Mutations in a nanobody against a bacterial nucleotidyltransferase domain-containing protein

The starting design was a 121-residue nanobody (VHH) modelled against a bacterial nucleotidyltransferase domain-containing protein. All structures and changes in binding were computed rather than measured.

Target sequence: MHRILTDNMDKIKVLCIRHNVKSLHAFGSVCTDKFDINSDIDLLISFKPMNYAEYGDTYFELAEKFEFLFKRPVDLITDKSLSNPYFIESVNLTKIPVYEA

Starting nanobody: QVQLQESGGGLVQAGGSLRLSCAASRSINNRYIMNWYRQPPGMQRELVATILDSGLPFYADSVKGRFTISRDRARNTVYLQMNSLKPEDTGVYYCNARANFAINISDDSYWGQGTQVTVSS

Here is the predicted structure of the unmutated complex.
């Protein structure tokens, strides 16, 4: 697991708890030796159940807080946004767990 | 709401190349997974390639190594470079945007009108 994740793990956990997160996984370049200063962070997220009105605020607030924490763009993708079977297969084979409720 | 417009289709000989473009009506940065689909004659629409906002690409096995998806964030445009084209690549190619924040798999996504690609032998 890359240092940008491990050095921030306590803060990531606090953010996940506060934002009703069920699970958080990393994938993409942050999981490889190709991650660099110009790389975005790709995260796959699942939320605990919440009503539709709360969901939008929760998602966008968390996305902003992760970008502030990591000081770079964060591609925060919900598990329900995945529709490409090749993308789903690749992510499932390569993802690294970061947080589990 | 996002409107998508494809361009760059046409008639090409087998072994040739085409570059498709998909222009978005507004910024797609940090908000959308971008896809290319194709519909061969008489067949169902099939996924060809995906690109995340981060630039991370994914390809169908049938096009891997021949097609390259890319994006220009400043122009809100996604490209599909198609090399070593085969007659079986013939079809209507559609650009698709799916929100990163979808709650349900059936959430609305946005589609372009399509651009015809014809690969002659």
């Amino acid at each position: 697991m890359h240092r940008i994740l491990t050095d921030n793990m306590d803060k990531i956990k606090v953010l996940c708890i506060r934002h009703n997160v069920k699970s958080l996984h990393a994938f993409g370049s942050v999981c490889t030796d190709k991650f660099d200063i110009n790389s975005d962070i790709d995260l796959l997220i699942s939320f605990k159940p919440m009503n539709y009105a709360e969901y939008g605020d929760t998602y966008f607030e968390l996305a902003e807080k992760f970008e502030f924490l990591f000081k770079r763009p964060v591609d925060l993708i919900t598990d329900k946004s995945l529709s490409n079977p090749y993308f789903i297969e690749s992510v499932n084979l390569t993802k690294i767990p970061v947080y589990e409720a | 709401q996002v409107q998508l417009q494809e361009s760059g289709g046409g008639l090409v000989q087998a072994g040739g190349s085409l570059r498709l473009s998909c222009a978005a009506s507004r910024s797609i940065n940090n908000r959308y997974i971008m896809n290319w689909y194709r519909q061969p004659p008489g067949m169902q629409r099939e996924l060809v390639a995906t690109i995340l906002d981060s630039g991370l690409p994914f390809y169908a096995d049938s096009v891997k190594g021949r097609f390259t998806i890319s994006r220009d964030r400043a122009r809100n445009t996604v490209y599909l470079q198609m090399n070593s084209l085969k007659p079986e690549d013939t079809g209507v190619y559609y650009c698709n945007a799916r929100a990163n924040f979808a709650i349900n798999i059936s959430d609305d996504s946005y589609w372009g009108q399509g651009t015809q690609v014809t690969v002659s032998s």

Residues were numbered sequentially along each chain, not by an antibody scheme. The nanobody's CDR3 hydrogen-bonded to the target strand carrying D75 and T78, and to K80 and S81 just beyond it, while packing on the target's helical Y52, Y55, Y59 and F60. CDR2 covered target F27, I77 and F87 and approached the acidic D40 and D42. Framework residues touched target D40, N84 and Y86. Each round mutated the best design so far, termed the baseline, and was compared with it.

Round 1. The N100R variant was predicted to lose affinity for the target. In CDR3, N100 had hydrogen-bonded to target D75, packed on I77 and made backbone bonds with T78 and S81. The variant could not be placed reliably. Although arginine could in principle pair with D75, it was probably too long for this closely fitted site.

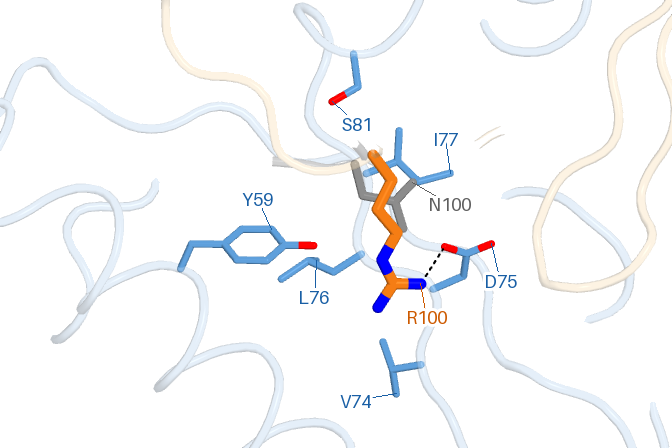
N100R is shown near target D75, I77 and S81, with the old side chain gray, the new one orange and target residues blue. Each close-up shows one of several predicted models, with close polar atoms joined by dashes; the text goes by what most predictions agree on, which may be fewer bonds.

Round 2. With L52K/F58Y/N104H, modelled engagement with the target faded. In CDR2, L52 had packed on target F27, I77 and F87, and F58 on F87 and S90, while N104 in CDR3 had only grazed target K80. No dependable pose emerged. Placing lysine on a hydrophobic patch was a plausible cause, but the three effects could not be separated.

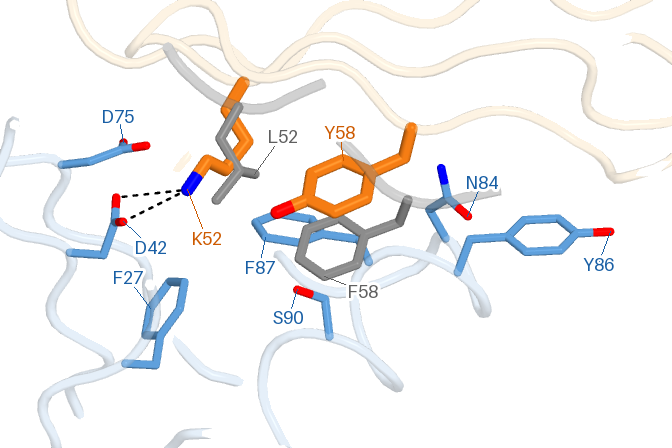
L52K and F58Y are shown with target F27, D42, Y86 and F87.

Round 3. The complex with the L56F variant was predicted to bind less tightly than the baseline. L56 in CDR2 had rested on target F27, and the variant's pose was uncertain. Phenylalanine retained the hydrophobic character, so its larger, rigid ring may have been the difficulty.

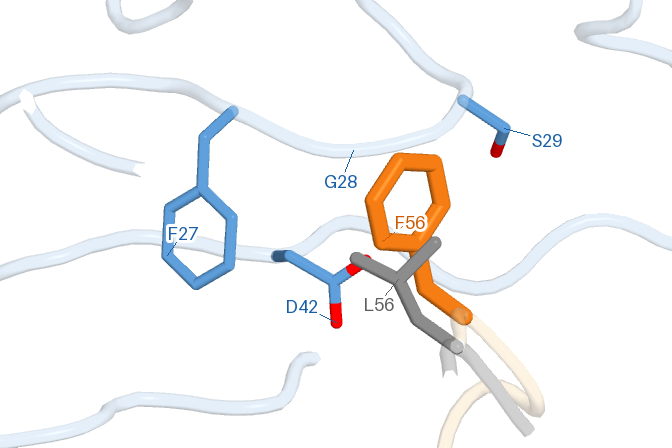
L56F is shown beside target F27, G28 and S29.

Round 4. For T50R, computed affinity declined from the baseline. T50 in CDR2 had hydrogen-bonded to N84 in a target loop. The arginine variant yielded no trustworthy placement, and a long, charged side chain may have fitted poorly between target N84 and F87.

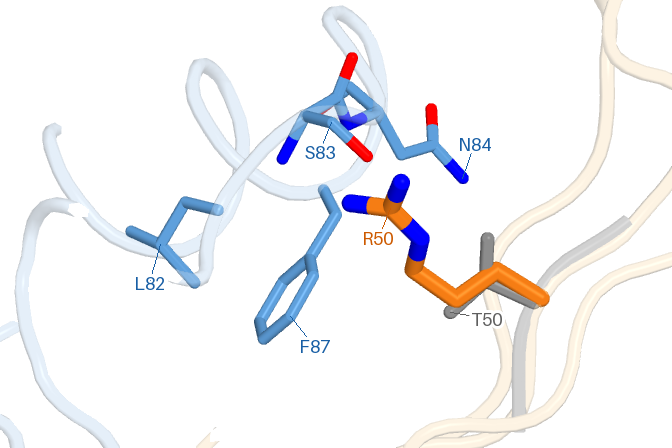
T50R is overlaid on the earlier design's pose, near target S83, N84 and F87.

Round 5. Introduced into the baseline, I105Y tightened predicted binding. I105 in CDR3 had scarcely reached target K80, whereas Y105 packed against it. A broad aromatic ring can lie along the hydrocarbon stem of a lysine, which probably explained the gain. The gain came despite nanobody D53 now lying near the like charge of target D75. I105Y was carried forward.

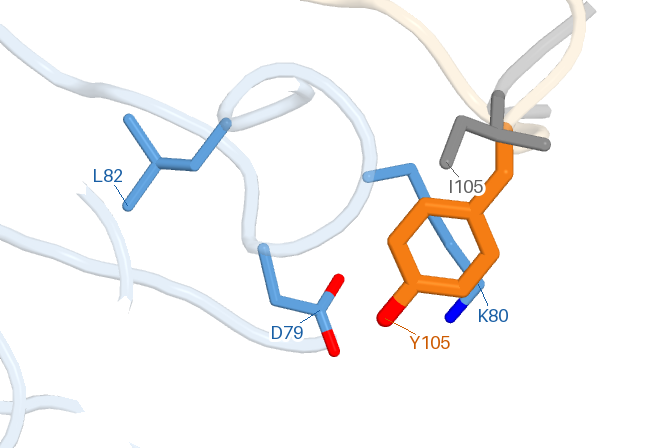
I105Y is shown with target D79, K80 and L82.

Round 6. The R31D variant was predicted to lose much of its affinity. R31 in CDR1 had packed on target F60, and the variant had no reliable pose. Aspartate lacks the reach and flat guanidinium group with which arginine covers an aromatic ring, and it probably brought negative charge toward an acidic target helix.

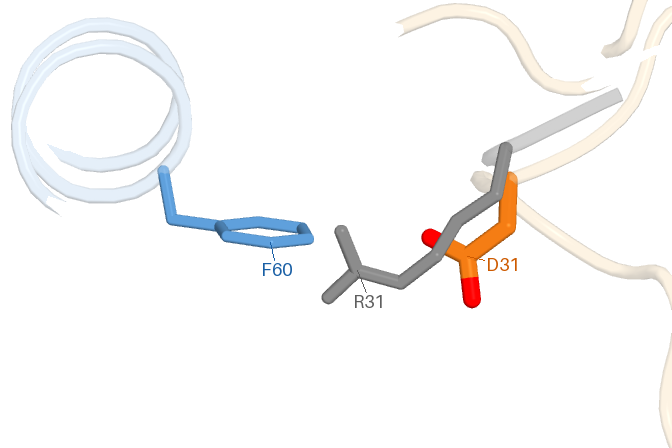
R31D is shown next to target F60.

Round 7. With L52E, modelled engagement fell sharply. In this baseline, L52 had packed on target F27 and I77, and the variant's placement was unresolved. A carboxylate is costly to bury against such residues, particularly near target D42 and D75. Together with round 2, this suggested that the site preferred a hydrophobic side chain to either charge.

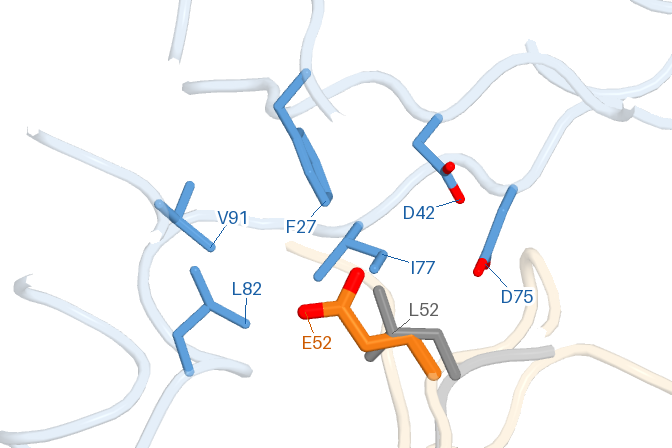
L52E is overlaid on the earlier design's pose, near target F27, D42, D75 and I77.

Round 8. The N100I variant was expected to bind far less tightly than the baseline, and its pose remained in doubt. Isoleucine could offer packing to target I77, but could not replace the side-chain hydrogen bond from N100 to target D75. With arginine also disfavored, the position appeared to need a side chain both compact and polar.

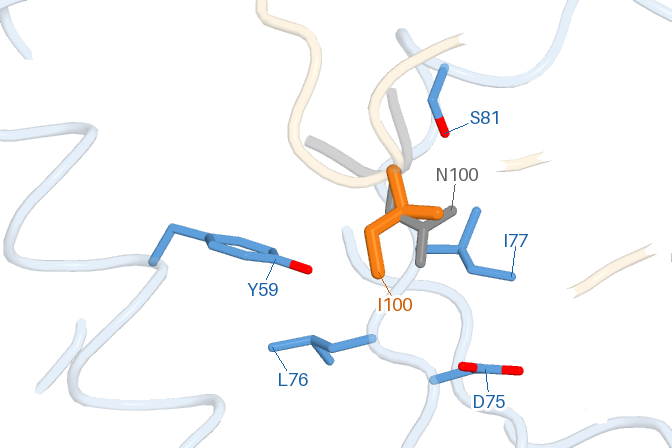
N100I is shown with target D75, L76, I77 and S81.

Round 9. For N30R, computed affinity improved over the baseline. N30 in CDR1 had made no lasting contact, whereas R30 formed a salt bridge with E67 on a target helix. Added length and positive charge apparently recruited an acidic residue at the edge of the interface. N30R joined I105Y in the baseline.

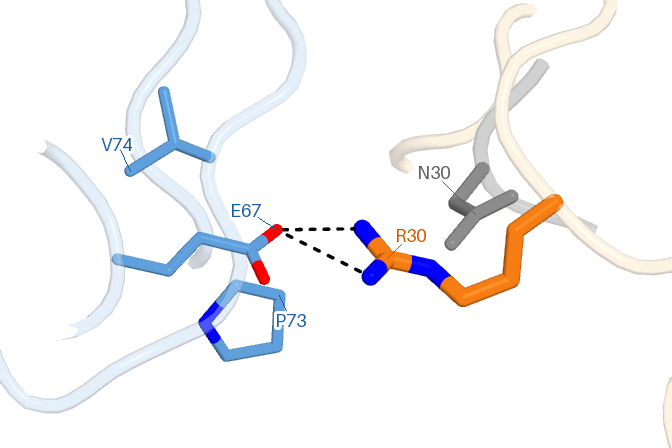
N30R is shown with target E67, P73 and V74.

Round 10. Introduced together, T50H/I103R/N104Y greatly tightened predicted binding. H50 exchanged the threonine's hydrogen bond to target N84 for packing on F87, a contact suited to a ring. R103 kept the isoleucine's packing on target Y52 and Y55 and added a hydrogen bond to the backbone of M50, as its long stem and polar tip allowed. Y104, like N104, only brushed target K80. Nanobody A102 gained a backbone bond to target Y55, while framework A60 left target Y86. No single mutation could be credited, and all three were carried forward.

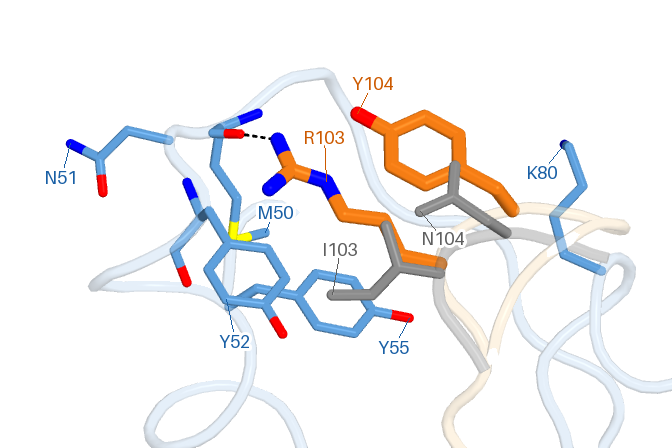
I103R and N104Y are shown with target M50, Y52, Y55 and K80.

Round 11. The F58I/A102V/Y105S variant was predicted to lose substantial affinity. I58 still packed on target Y86 and F87, as F58 had. V102 kept packing on target K80 but lost the alanine's packing on S81 and its backbone bonds to Y55, T78 and S81. S105 gave up the tyrosine's contact with target K80. Among other shifts, nanobody L52 left target I77, and R98 lost its bond to the K80 backbone. The branched valine may have displaced CDR3, although the individual contributions were unresolved.

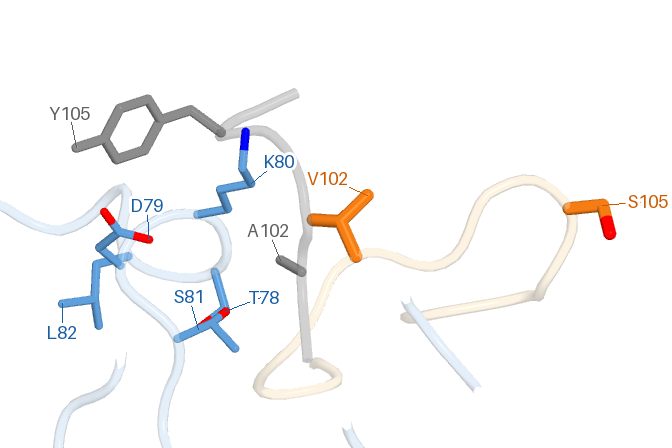
A102V and Y105S are shown with target T78, K80 and S81.

Round 12. With R31K/I33G/Y104G, modelled engagement dropped steeply, leaving no credible pose. R31 had packed on target F60 and by now also formed a salt bridge with E67. I33 in CDR1 had lightly touched target I77, S81 and L82, and Y104 had skimmed K80. Lysine kept the charge but not the flat tip of arginine, and the glycines may have made both loops too flexible. The cause could not be assigned to one mutation.

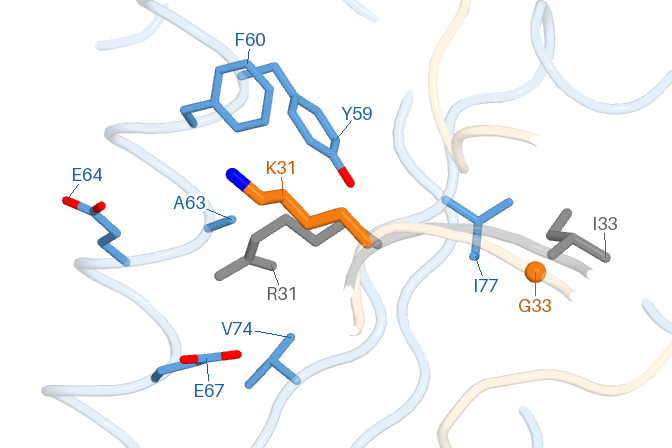
R31K and I33G are shown with target F60, E67 and I77.

Round 13. The complex with the R31H variant was computed to bind less tightly than the baseline. H31 kept the packing on target F60 and both packed on and hydrogen-bonded to Y59, but lost the salt bridge to E67. The new contacts apparently did not compensate. As with aspartate, the result favored the reach and charge of arginine.

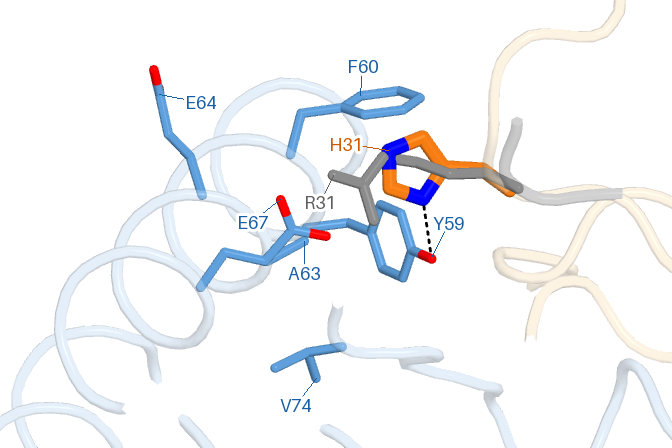
R31H is shown with target Y59, F60 and E67.

Round 14. For A99Y, predicted affinity declined markedly. In CDR3, Y99 kept the alanine's backbone bond to target S81, but its ring found no target partner. Nanobody N100 lost a backbone bond to target T78, and S54 lost a hydrogen bond to target D75, on which nanobody D53 now packed. The added bulk probably acted indirectly, by distorting the loops.

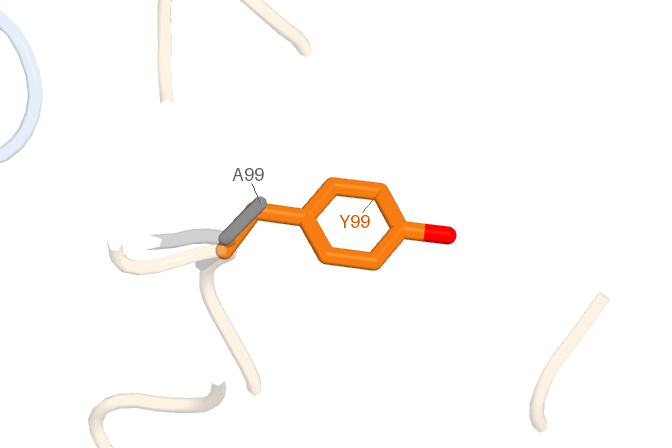
A99Y is shown with no target residue close enough to be drawn.

Round 15. Introduced alone, F58Y left predicted binding about unchanged. Y58 retained the packing on target Y86 and F87 and also reached N84, while nanobody L56 gained contact with target F87. The hydroxyl was tolerated without evident benefit, making this mutation an unlikely sole cause of the decline in round 2. The baseline kept F58.

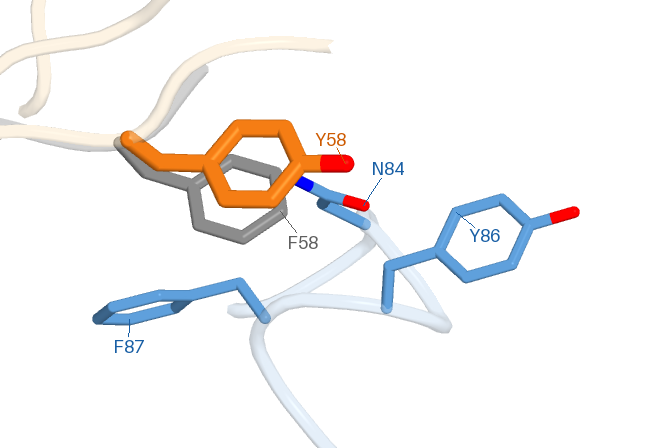
F58Y is shown with target N84, Y86 and F87.

Round 16. The R30G variant was predicted to suffer a large loss of affinity. Glycine removed the R30 salt bridge to target E67. Nanobody R31 also lost its bridge to E67, and S54 its hydrogen bond to target D75. Consistent with round 9, R30 appeared to anchor CDR1, and the flexibility of glycine may have spread the disruption.

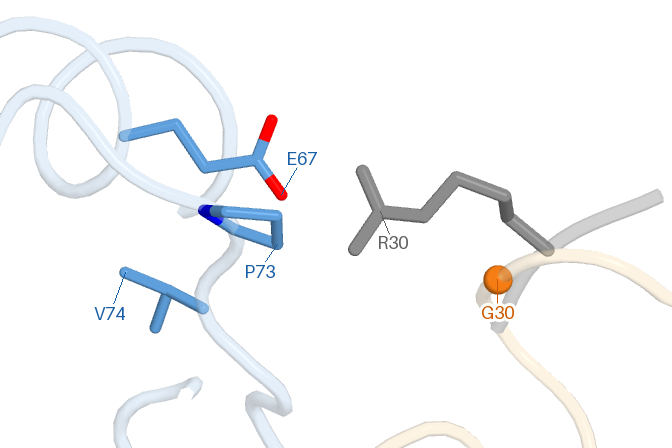
R30G is shown with target E67, P73 and V74.

Round 17. With S54A, modelled engagement weakened greatly. S54 in CDR2 had hydrogen-bonded to target D42 and D75. Alanine kept the packing on D40 and the backbone bond to D75 but lost the hydroxyl's bonds. In CDR3, N100 also lost its bond to target D75, A102 its bond to Y55, and R103 its packing on Y52. The small hydroxyl thus seemed to support a wider network.

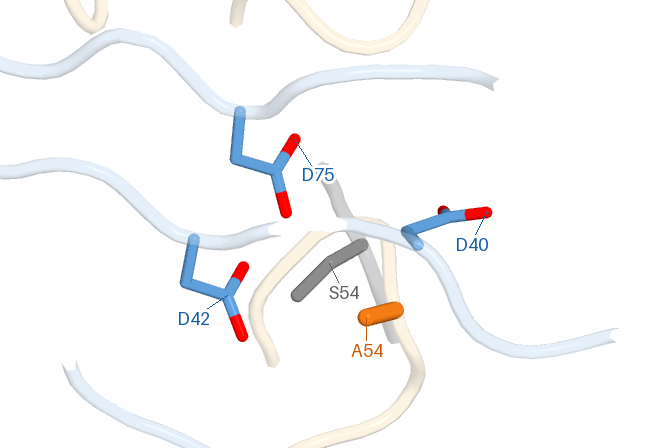
S54A is shown with target D40, D42 and D75.

Round 18. The R30N/H50I/F58Y variant was expected to bind far less tightly than the baseline, and it could not be positioned with confidence. R30 had paired with target E67, H50 had packed on F87, and F58 on Y86 and F87. F58Y alone had been neutral, and R30N reversed the gain of round 9, so the missing salt bridge probably contributed. The effect of H50I was not isolated.

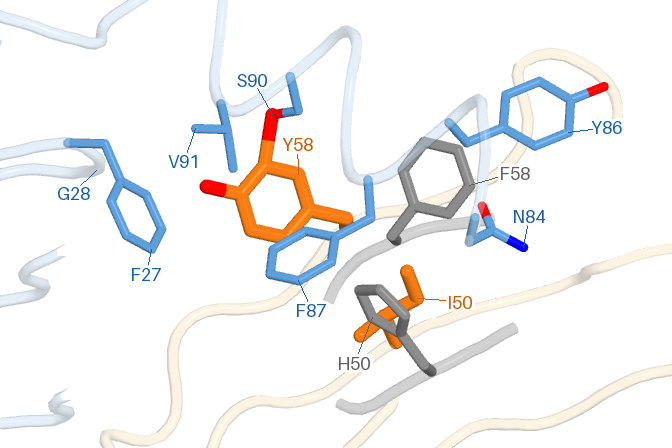
F58Y and H50I are shown with target F27, N84, Y86 and F87.

Round 19. For F58M, computed affinity fell below the baseline. M58 kept contact with target F87 but lost Y86, while nanobody H50 gained packing on target N84. Since tyrosine had been tolerated, an aromatic ring appeared to suit this pair of target rings better than a flexible chain.

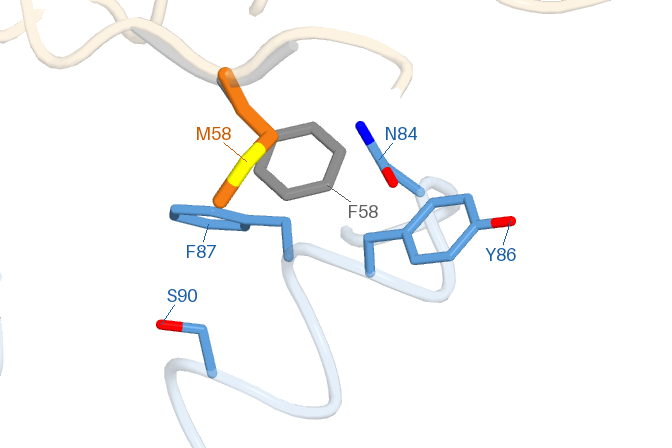
F58M is shown with target N84, Y86 and F87.

The best design overall was the baseline from round 10, carrying N30R/T50H/I103R/N104Y/I105Y. It was predicted to bind far better than the starting nanobody, and its interface was modelled with confidence.

Final nanobody: QVQLQESGGGLVQAGGSLRLSCAASRSINRRYIMNWYRQPPGMQRELVAHILDSGLPFYADSVKGRFTISRDRARNTVYLQMNSLKPEDTGVYYCNARANFARYYSDDSYWGQGTQVTVSS

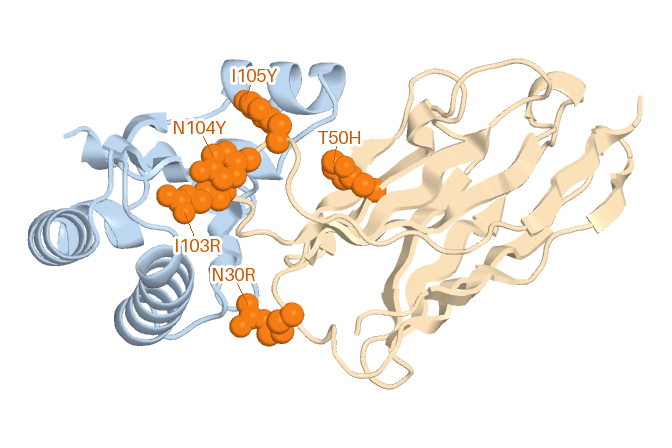
The final complex is shown with the target pale blue, the nanobody pale orange and the side chains that differ from the start as orange spheres.

The predictions favored a polar core of small side chains: nanobody S54 for target D42 and D75, and N100 for target D75. Alanine at 99, and more tentatively at 102, suited the backbone bonds from CDR3 to the target's T78 to S81 segment. Around this core, they favored nanobody leucines at 52 and 56 against target F27, phenylalanine or tyrosine at 58 against target Y86 and F87, and tyrosine at 105 against target K80. Arginines at 30 and 31 suited target E67, with R31 also covering target F60. Nanobody H50 on target F87 and R103 across target M50, Y52 and Y55 were supported only as a group with Y104. F101 packed on target Y59 and F60 but was never varied.

The predictions disfavored charge at nanobody position 52, arginine at 50, extra bulk at 56 or 99, a long or nonpolar residue at 100, and loss of the S54 hydroxyl, the ring at 58 or either CDR1 arginine.